The target is a type III toxin-antitoxin system TenpIN family toxin from Paenibacillaceae.

Target sequence: MTYLVNNDFGYVHLNTQFYADYAHCREIMTDADRQYLHLIVQHRDNTFLIPFRTDLRHYIGFRFSERDRKGLDYTKAVVINDLSKYALPSLKPIPQYQHDLIVRNFPQIRRKFCKYVDQYCHAVQANDSRVLERMNSKYSALQYFHKEFEL

Starting binder, 76 residues: SRRAARLRAMLRYALRQVKRYRKKGNKKDAIALMFAYFDLRRAYRRLKNSGFSDRRLYRLYRFVVQKIRRLLREAR

Predicted structure:
């Protein structure tokens, strides 16, 4: 196991209870047969889980490799404010090169992810349908966490 | 303040226990402690943002501390 936690982030898989509770959320990655790895990032008094993807087809994220389209998908981040309820007690090994890239680039990853969340929340608060359309907000998992954002 | 320092000391302690159990090879315990550490870190941040004045947030913080203590008692 390469790493569980750094000073500012950690790694997690979600349990079957998560996928059962969120089965109806079409924009959340809910293929329970695929144990998605997530990056833990805390922002705005919330705990965000940003999924690793093997086929990231857009640029709202952080790509490890253009060739394979592997990366972190910011649009599929979920809010889990009780990790003990939804997190698996196990973790698959994290590829070393992906961990090294996250460590090297974490200030940028955090900054851009937090900006994405802030822009989403601001646009919802302002009822700015043009920004929400430009963000493809209908495909964002953030739509399911308005209560956590106090929107 | 002394209260804020105690709360931060508990955060540092919890993180040290995650790293300790990882080094010992106790993967399951290290992972459970890591999740409780992030829950505790969030609870602390909410307390700090409230000016350390919200009784409900103190109860949440203590609940997570108790969970960490249980995990440590059950860990090998």
């Amino acid at each position: 196991m390469t790493y569980l936690v750094n000073n500012d982030f950690g790694y997690v898989h979600l349990n079957t209870q998560f996928y059962a509770d969120y089965a109806h959320c079409r924009e959340i990655m809910t293929d329970a047969d695929r144990q998605y790895l997530h990056l833990i990032v805390q922002h705005r008094d919330n705990t965000f889980l940003i999924p690793f993807r093997t086929d990231l087809r857009h640029y709202i994220g952080f790509r490890f490799s253009e060739r394979d389209r592997k990366g972190l998908d910011y649009t599929k981040a979920v809010v889990i404010n009780d990790l003990s309820k939804y997190a698996l007690p196990s973790l698959k090994p994290i590829p070393q090169y992906q961990h090294d890239l996250i460590v090297r680039n974490f200030p940028q990853i955090r900054r851009k992810f937090c900006k994405y969340v802030d822009q989403y929340c601001h646009a919802v608060q302002a009822n700015d349908s043009r920004v929400l359309e430009r963000m493809n907000s209908k495909y964002s998992a953030l739509q399911y966490f308005h209560k956590e954002f106090e929107l | 303040s002394r209260r804020a320092a105690r709360l931060r000391a508990m955060l540092r302690y919890a993180l040290r226990q995650v790293k300790r159990y990882r080094k010992k090879g106790n993967k399951k315990d290290a992972i459970a402690l890591m999740f409780a550490y992030f829950d505790l870190r969030r609870a602390y941040r909410r307390l700090k943002n409230s000016g350390f004045s919200d009784r409900r947030l103190y109860r949440l913080y203590r609940f997570v501390v108790q969970k960490i203590r249980r995990l440590l008692r059950e860990a090998r």

Nothing here was measured in the laboratory; the structures and every effect on binding are a model's predictions.

The first variant carries R2E, F63Y and R76Q. In the starting design, R2 on helix 1, F63 on helix 3 and R76 in the C-terminal tail all lack a steady contact with the target. The calculation disfavors the triple change, and the starting design remains the running best. The replacements make no steady contact with the target either, so the interface offers no explanation for the predicted loss, and the three effects can't be separated.

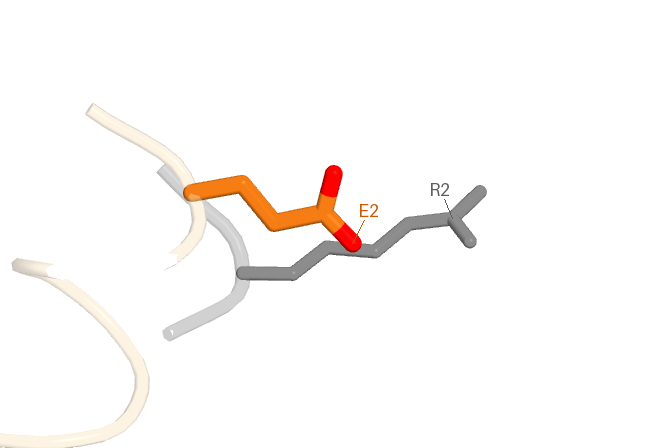
R2E on the binder, old side chain in gray and new one in orange, with no target residue (blue) close enough to be drawn. Here and below, any dashes link polar atoms that lie close in one sampled model; the text goes by what most predictions agree on, which may be fewer bonds.

The next variant combines F38N, D39N and R42M, all on the binder's helix 2. F38 packs against the target's V5, F9, G10, I40, Q42 and L83, and its backbone hydrogen-bonds to Q42. D39 hydrogen-bonds to the backbone of the target's L83 and packs on D82 and L83, although its charge sits near the like charge of D82. R42 packs on the target's D45 and N81 and hydrogen-bonds to N81 and to the backbone of D45. This variant is predicted to bind far more weakly, and the starting design stays in place. The model no longer places the complex reliably, so there are no new contacts to read. Swapping a large aromatic for a small polar side chain at 38 is a likely contributor, but the three mutations aren't separated.

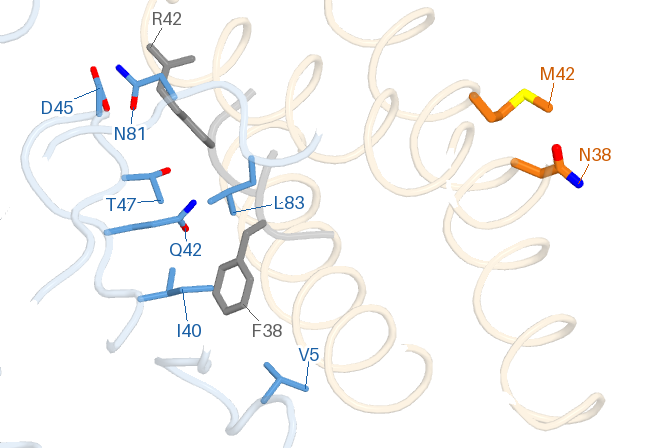
F38N and R42M, with the variant laid onto the earlier design's pose, near the target's V5, I40, Q42, D45, T47, N81 and L83.

N49R is a single mutation near the end of helix 2, where N49 hydrogen-bonds to the target's D45. It is expected to hurt, and the running best is unchanged. R49 does form a salt bridge with D45, as opposite charges should. Elsewhere, though, R41 loses its hydrogen bond to the backbone of the target's N7, and K67 no longer packs on S84. Those losses may outweigh the new salt bridge.

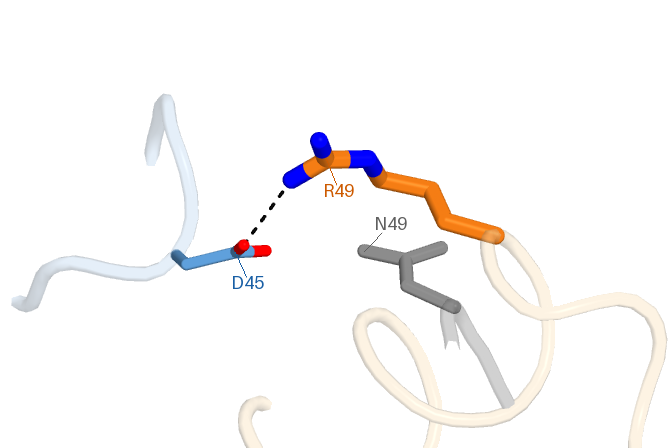
N49R beside the target's D45.

K28M, D39H and R42K come together, again on helix 2. K28 packs on the target's P89; D39 and R42 make the contacts with L83, D82, D45 and N81 already described. The calculation predicts a large loss, and the starting design is kept. With no dependable pose, the contacts can't assign the blame. One inference is that histidine, lacking aspartate's negative charge, is a poor stand-in at 39, but this combination can't isolate it.

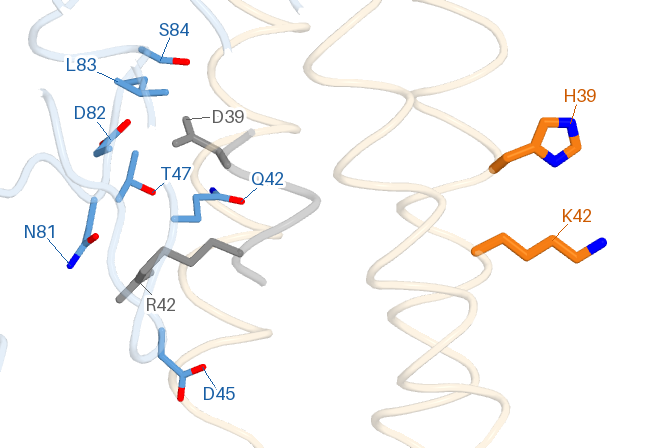
R42K and D39H, with the variant laid onto the earlier design's pose, near the target's Q42, D45, T47, N81, D82, L83 and S84.

R46K tests a conservative swap on helix 2, where R46 packs on the target's D45. Even so, the variant is predicted to bind more weakly, and the running best stands. K46 keeps the positive charge and still packs on D45, so the listed contacts don't account for the loss.

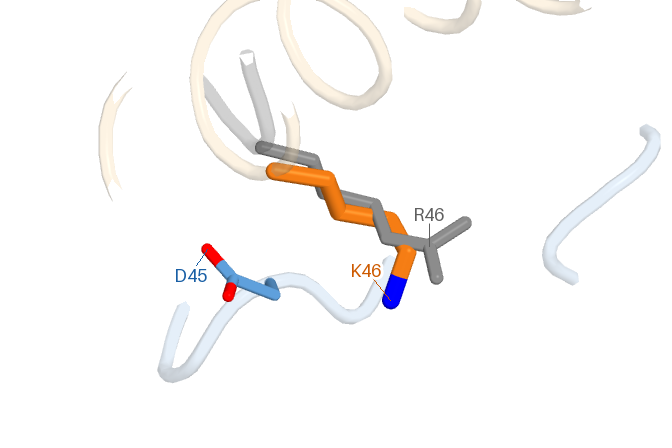
R46K beside the target's D45.

A30P, F38W and R45I are made together on helix 2. A30 only grazes the target's L4, and R45 lies at the fringe of Q42 and D45, while F38 is the heavily buried aromatic. The predicted loss is large, and the starting design remains the one to beat. W38 keeps its backbone hydrogen bond to Q42 and packs on the target's D8, F9, I40, Q42 and L83, but gives up V5 and G10. R41 also loses its bond to the N7 backbone, and K67 its packing on S84. Proline is generally unwelcome inside a helix, so A30P may contribute as much as the bulkier ring at 38.

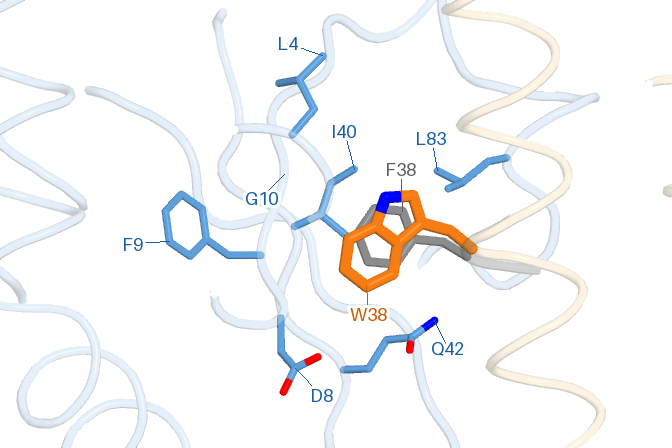
F38W near the target's L4, D8, F9, G10, I40, Q42 and L83.

M34F replaces a flexible side chain on helix 2 that packs on the target's L4 and V5. The calculation disfavors it, and nothing is carried forward. The binder shifts its pose: F34 now packs on the target's G10 and I40, Y37 hydrogen-bonds to D8, and R69 forms a salt bridge with D8. In exchange, F38 leaves G10, R41 loses the N7 backbone, and K67 stops packing on S84. Probably the bulkier, stiffer ring doesn't fit the original arrangement.

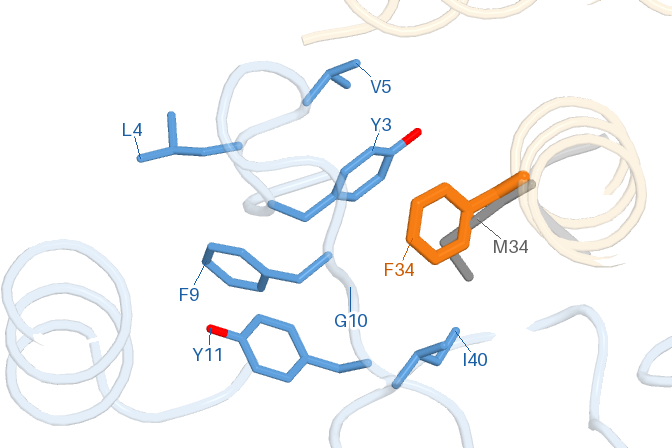
M34F near the target's Y3, L4, V5, F9, G10, Y11 and I40.

F38Y adds just one hydroxyl to the aromatic ring that packs among the target's V5, F9, G10, I40, Q42 and L83. A severe loss is predicted, and the running best is retained. Y38 gains a hydrogen bond to the backbone of F9 and keeps its own backbone bond to Q42, but it packs only on I40, Q42 and L83. R41's salt bridge with D8 disappears too. The likely reason is that a polar group suits this largely greasy site poorly, even when it finds a hydrogen bond.

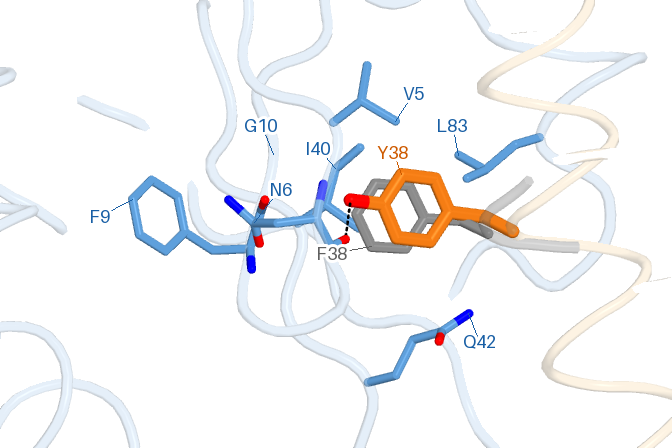
F38Y near the target's V5, N6, F9, G10, I40, Q42 and L83.

R42I removes a charged side chain that packs on the target's D45 and N81 and hydrogen-bonds to N81 and the D45 backbone. The model sees little difference in predicted binding, and the starting design is kept. I42 packs on Q42, D45 and N46 of the target. Nearby, R46 picks up hydrogen bonds to N46 and the D45 backbone, and R22 gains one to the L4 backbone, while R41 loses its salt bridge with D8. These gains plausibly offset the lost polar contacts.

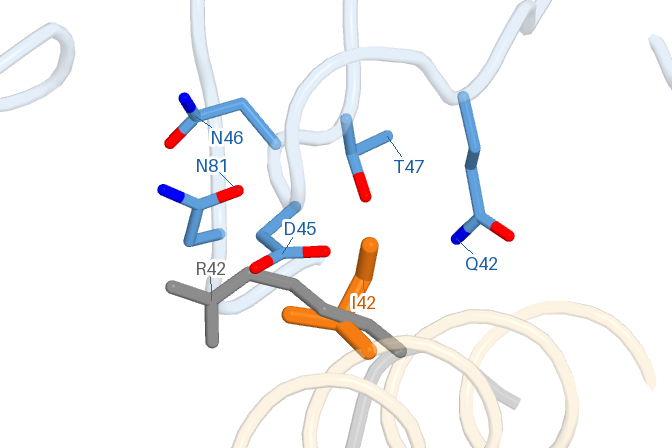
R42I near the target's Q42, D45, N46, T47 and N81.

R42Q, at the same position, swaps that arginine for a shorter, uncharged but still polar side chain. It is predicted to bind far more weakly, so the running best doesn't move. Yet Q42 retains the hydrogen bonds to N81 and the D45 backbone and packs on D45, N46 and N81; R46 gains bonds as it does with R42I. F38 trades packing on G10 for packing on D8. Lost charge alone is a poor explanation, since isoleucine is uncharged too, and the contacts leave this result unexplained.

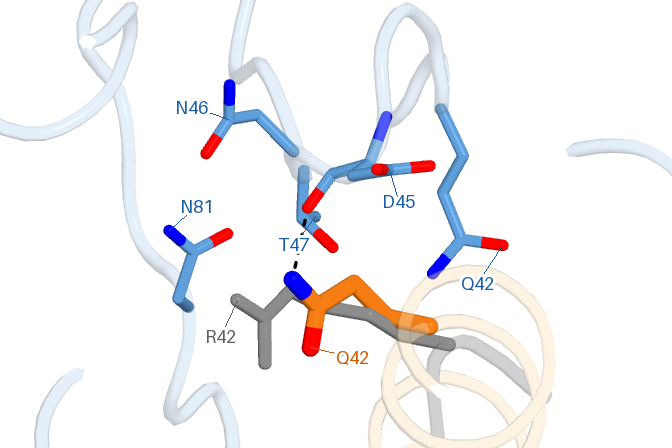
R42Q near the target's Q42, D45, N46, T47 and N81.

F38S, a single mutation, cuts the aromatic side chain that packs on V5, F9, G10, I40, Q42 and L83 down to a small polar one. The calculation strongly disfavors it, and the starting design holds. The complex can no longer be placed with confidence. The simplest inference is that serine is too small and too polar to replace the ring's packing.

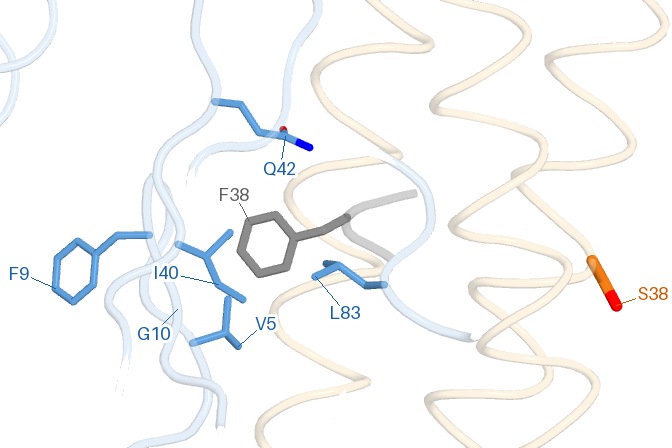
F38S, with the variant laid onto the earlier design's pose, near the target's V5, F9, G10, I40, Q42 and L83.

R8E, R22E and R76Q are made together. R8 on helix 1 and R76 in the tail have no steady contact with the target, while R22, near the end of helix 1, packs on L4. This variant is predicted to bind more tightly and becomes the running best, with all three mutations carried forward. E22 packs on the target's T2 and Y3 and hydrogen-bonds to the backbones of Y3 and L4. K19 gains a hydrogen bond to N7, and K27 and A30 now pack on Y3, though F38 leaves G10. The new contacts around E22 offer a plausible reason, but the trio isn't separated, so R22E can't claim the gain alone.

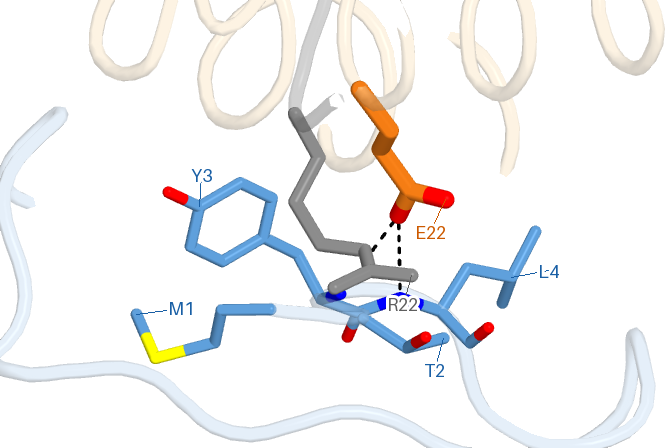
R22E near the target's M1, T2, Y3 and L4.

I31H, D39E and K67R are built on that new running best. There, I31 packs on the target's Y3, P89, S90 and L91; D39 holds the L83 backbone beside D82; and K67, on helix 3, packs on S84 and forms a salt bridge with D82. The prediction is a large loss, and the running best stays put. H31 no longer packs on L91. E39 keeps D39's contacts and adds hydrogen bonds to S84, and R67 hydrogen-bonds to S84 but gives up the salt bridge. E22 and A30 also lose packing on Y3, as does K28 on P89. Histidine's greater polarity at a greasy contact may matter, but the cause remains shared.

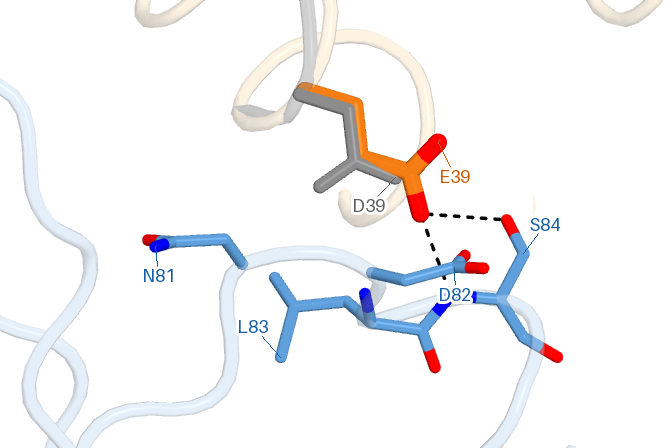
D39E near the target's N81, D82, L83 and S84.

M34Q, R41H and R42M alter three helix 2 positions. M34 now packs on the target's Y3 and L4, R41 hydrogen-bonds to Q42 and the N7 backbone, and R42 still engages D45 and N81. The variant is expected to bind far more weakly, and it is set aside. No trustworthy pose emerges. Losing arginine's long, charged reach at 41 could contribute, but so could either of the other changes.

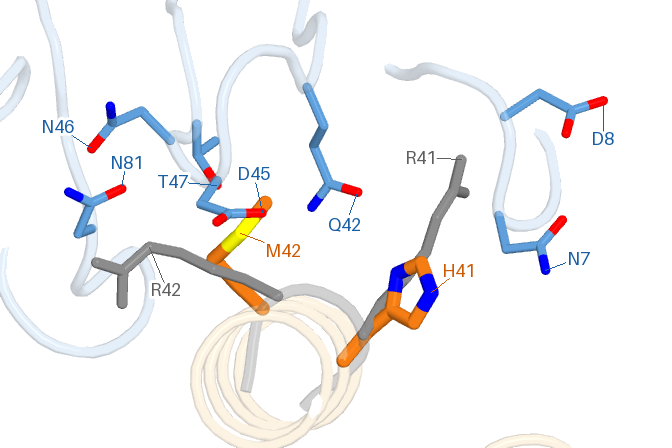
R42M and R41H near the target's N7, D8, Q42, D45, N46, T47 and N81.

R46H returns to the helix 2 position that packs on the target's D45, this time with a smaller, ring-bearing side chain. The calculation favors it, and R46H joins the running best. H46 still packs on D45. R42 gains packing on N46 but loses its hydrogen bond to N81, and F35 loses packing on L88. That balance doesn't explain the predicted gain.

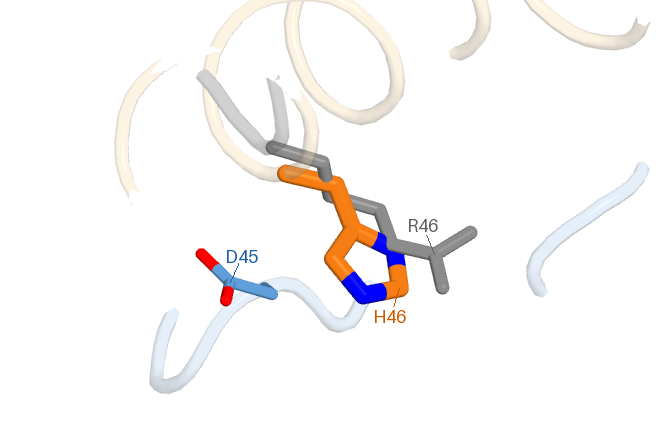
R46H beside the target's D45.

L15Q, R42L and N49Y span two helices. On helix 1, L15 packs on the target's N7; on helix 2, R42 packs on D45, N46 and N81 and hydrogen-bonds to the D45 backbone, while N49 hydrogen-bonds to D45. Predicted binding drops sharply, and the running best is unaltered. The pose can't be trusted, so the contacts give no verdict. Replacing two polar side chains near D45 with a greasy one and a bulky aromatic may be costly, though L15Q is also in play.

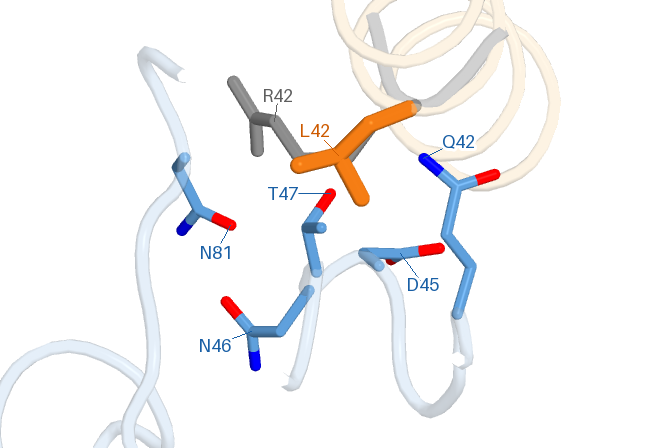
R42L, with the variant laid onto the earlier design's pose, near the target's Q42, D45, N46, T47 and N81.

D39E now stands alone. D39 packs on the target's D82 and L83 and hydrogen-bonds to the backbones of L83 and S84. The mutation is predicted to cost a great deal, and aspartate is kept. No reliable pose remains. Since the charge is unchanged, the extra length of glutamate is the likely problem.

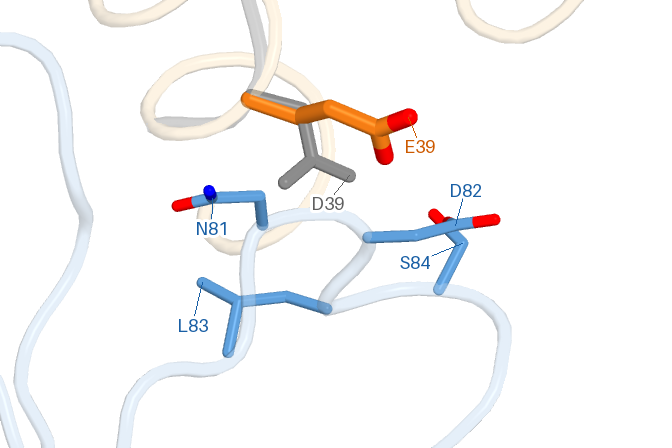
D39E, with the variant laid onto the earlier design's pose, near the target's N81, D82, L83 and S84.

A30S, F35L and R45E again fall on helix 2. A30 packs on the target's Y3, F35 on V12, I40, L83 and A87, and R45 hydrogen-bonds to Q42. The calculation gives a heavy loss, leaving the running best as it was. The pose shifts: L35 packs only on L83, S30 and E45 make no steady contact, and helix 1 loses contacts from L15, V18 and K19. A smaller, non-aromatic side chain at 35 probably fills the site less well, but its share can't be isolated.

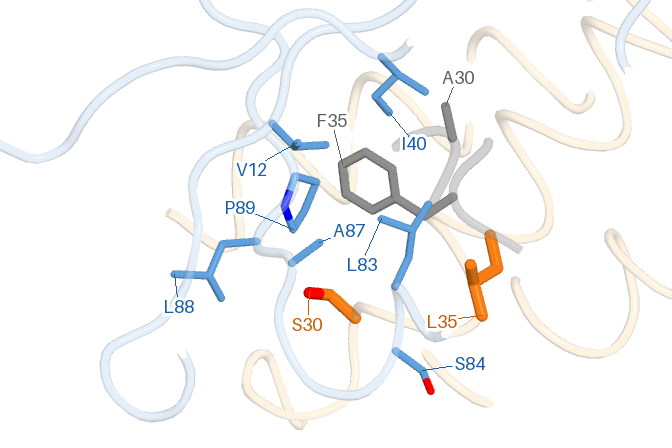
F35L and A30S near the target's V12, I40, L83, S84, A87, L88 and P89.

The overall best is therefore the starting design with R8E, R22E, R46H and R76Q, predicted to bind far more tightly than the start.

Final design: SRRAARLEAMLRYALRQVKRYEKKGNKKDAIALMFAYFDLRRAYRHLKNSGFSDRRLYRLYRFVVQKIRRLLREAQ

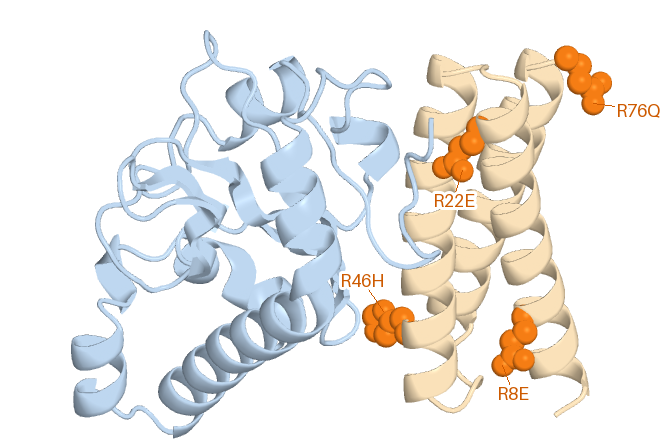
The whole final complex, with the target in pale blue, the binder in pale orange and the side chains that differ from the start as orange spheres.

Taken together, the predictions favor a binder whose helix 2 does most of the work. Its center is F38, set among the target's L4, F9, I40 and L83. This position wants a plain phenylalanine: the single changes to tyrosine and serine are both heavily disfavored, and asparagine and tryptophan appear only in combinations that also fare badly. F35, I31 and M34 extend the greasy surface toward V12 and A87, P89 and L91, and Y3 and L4. Phenylalanine at 34 is disfavored on its own; the evidence at 31 and 35 comes only from combinations.

Beside that core, position 39 wants an acid of aspartate's length to hold the backbone at L83 and S84, despite the nearby D82. Glutamate fails there in the prediction even alone. Around the target's D45, keep N49 rather than arginine, and favor histidine over arginine or lysine at 46. Position 42 is subtler: isoleucine roughly matches arginine while glutamine falls far behind, so contacts alone are a poor guide.

At the target's N-terminal strand-like edge, a glutamate at 22 that reaches the backbones of Y3 and L4 looks useful, with the caveat that it arrived alongside two other mutations. K19, R41 and K67 add polar contacts to N7, Q42, D82 and S84 that seem worth preserving, though no single mutation tests them. Above all, avoid polar or undersized replacements at 38, and don't assume that a new hydrogen bond or salt bridge will repay disturbed packing elsewhere.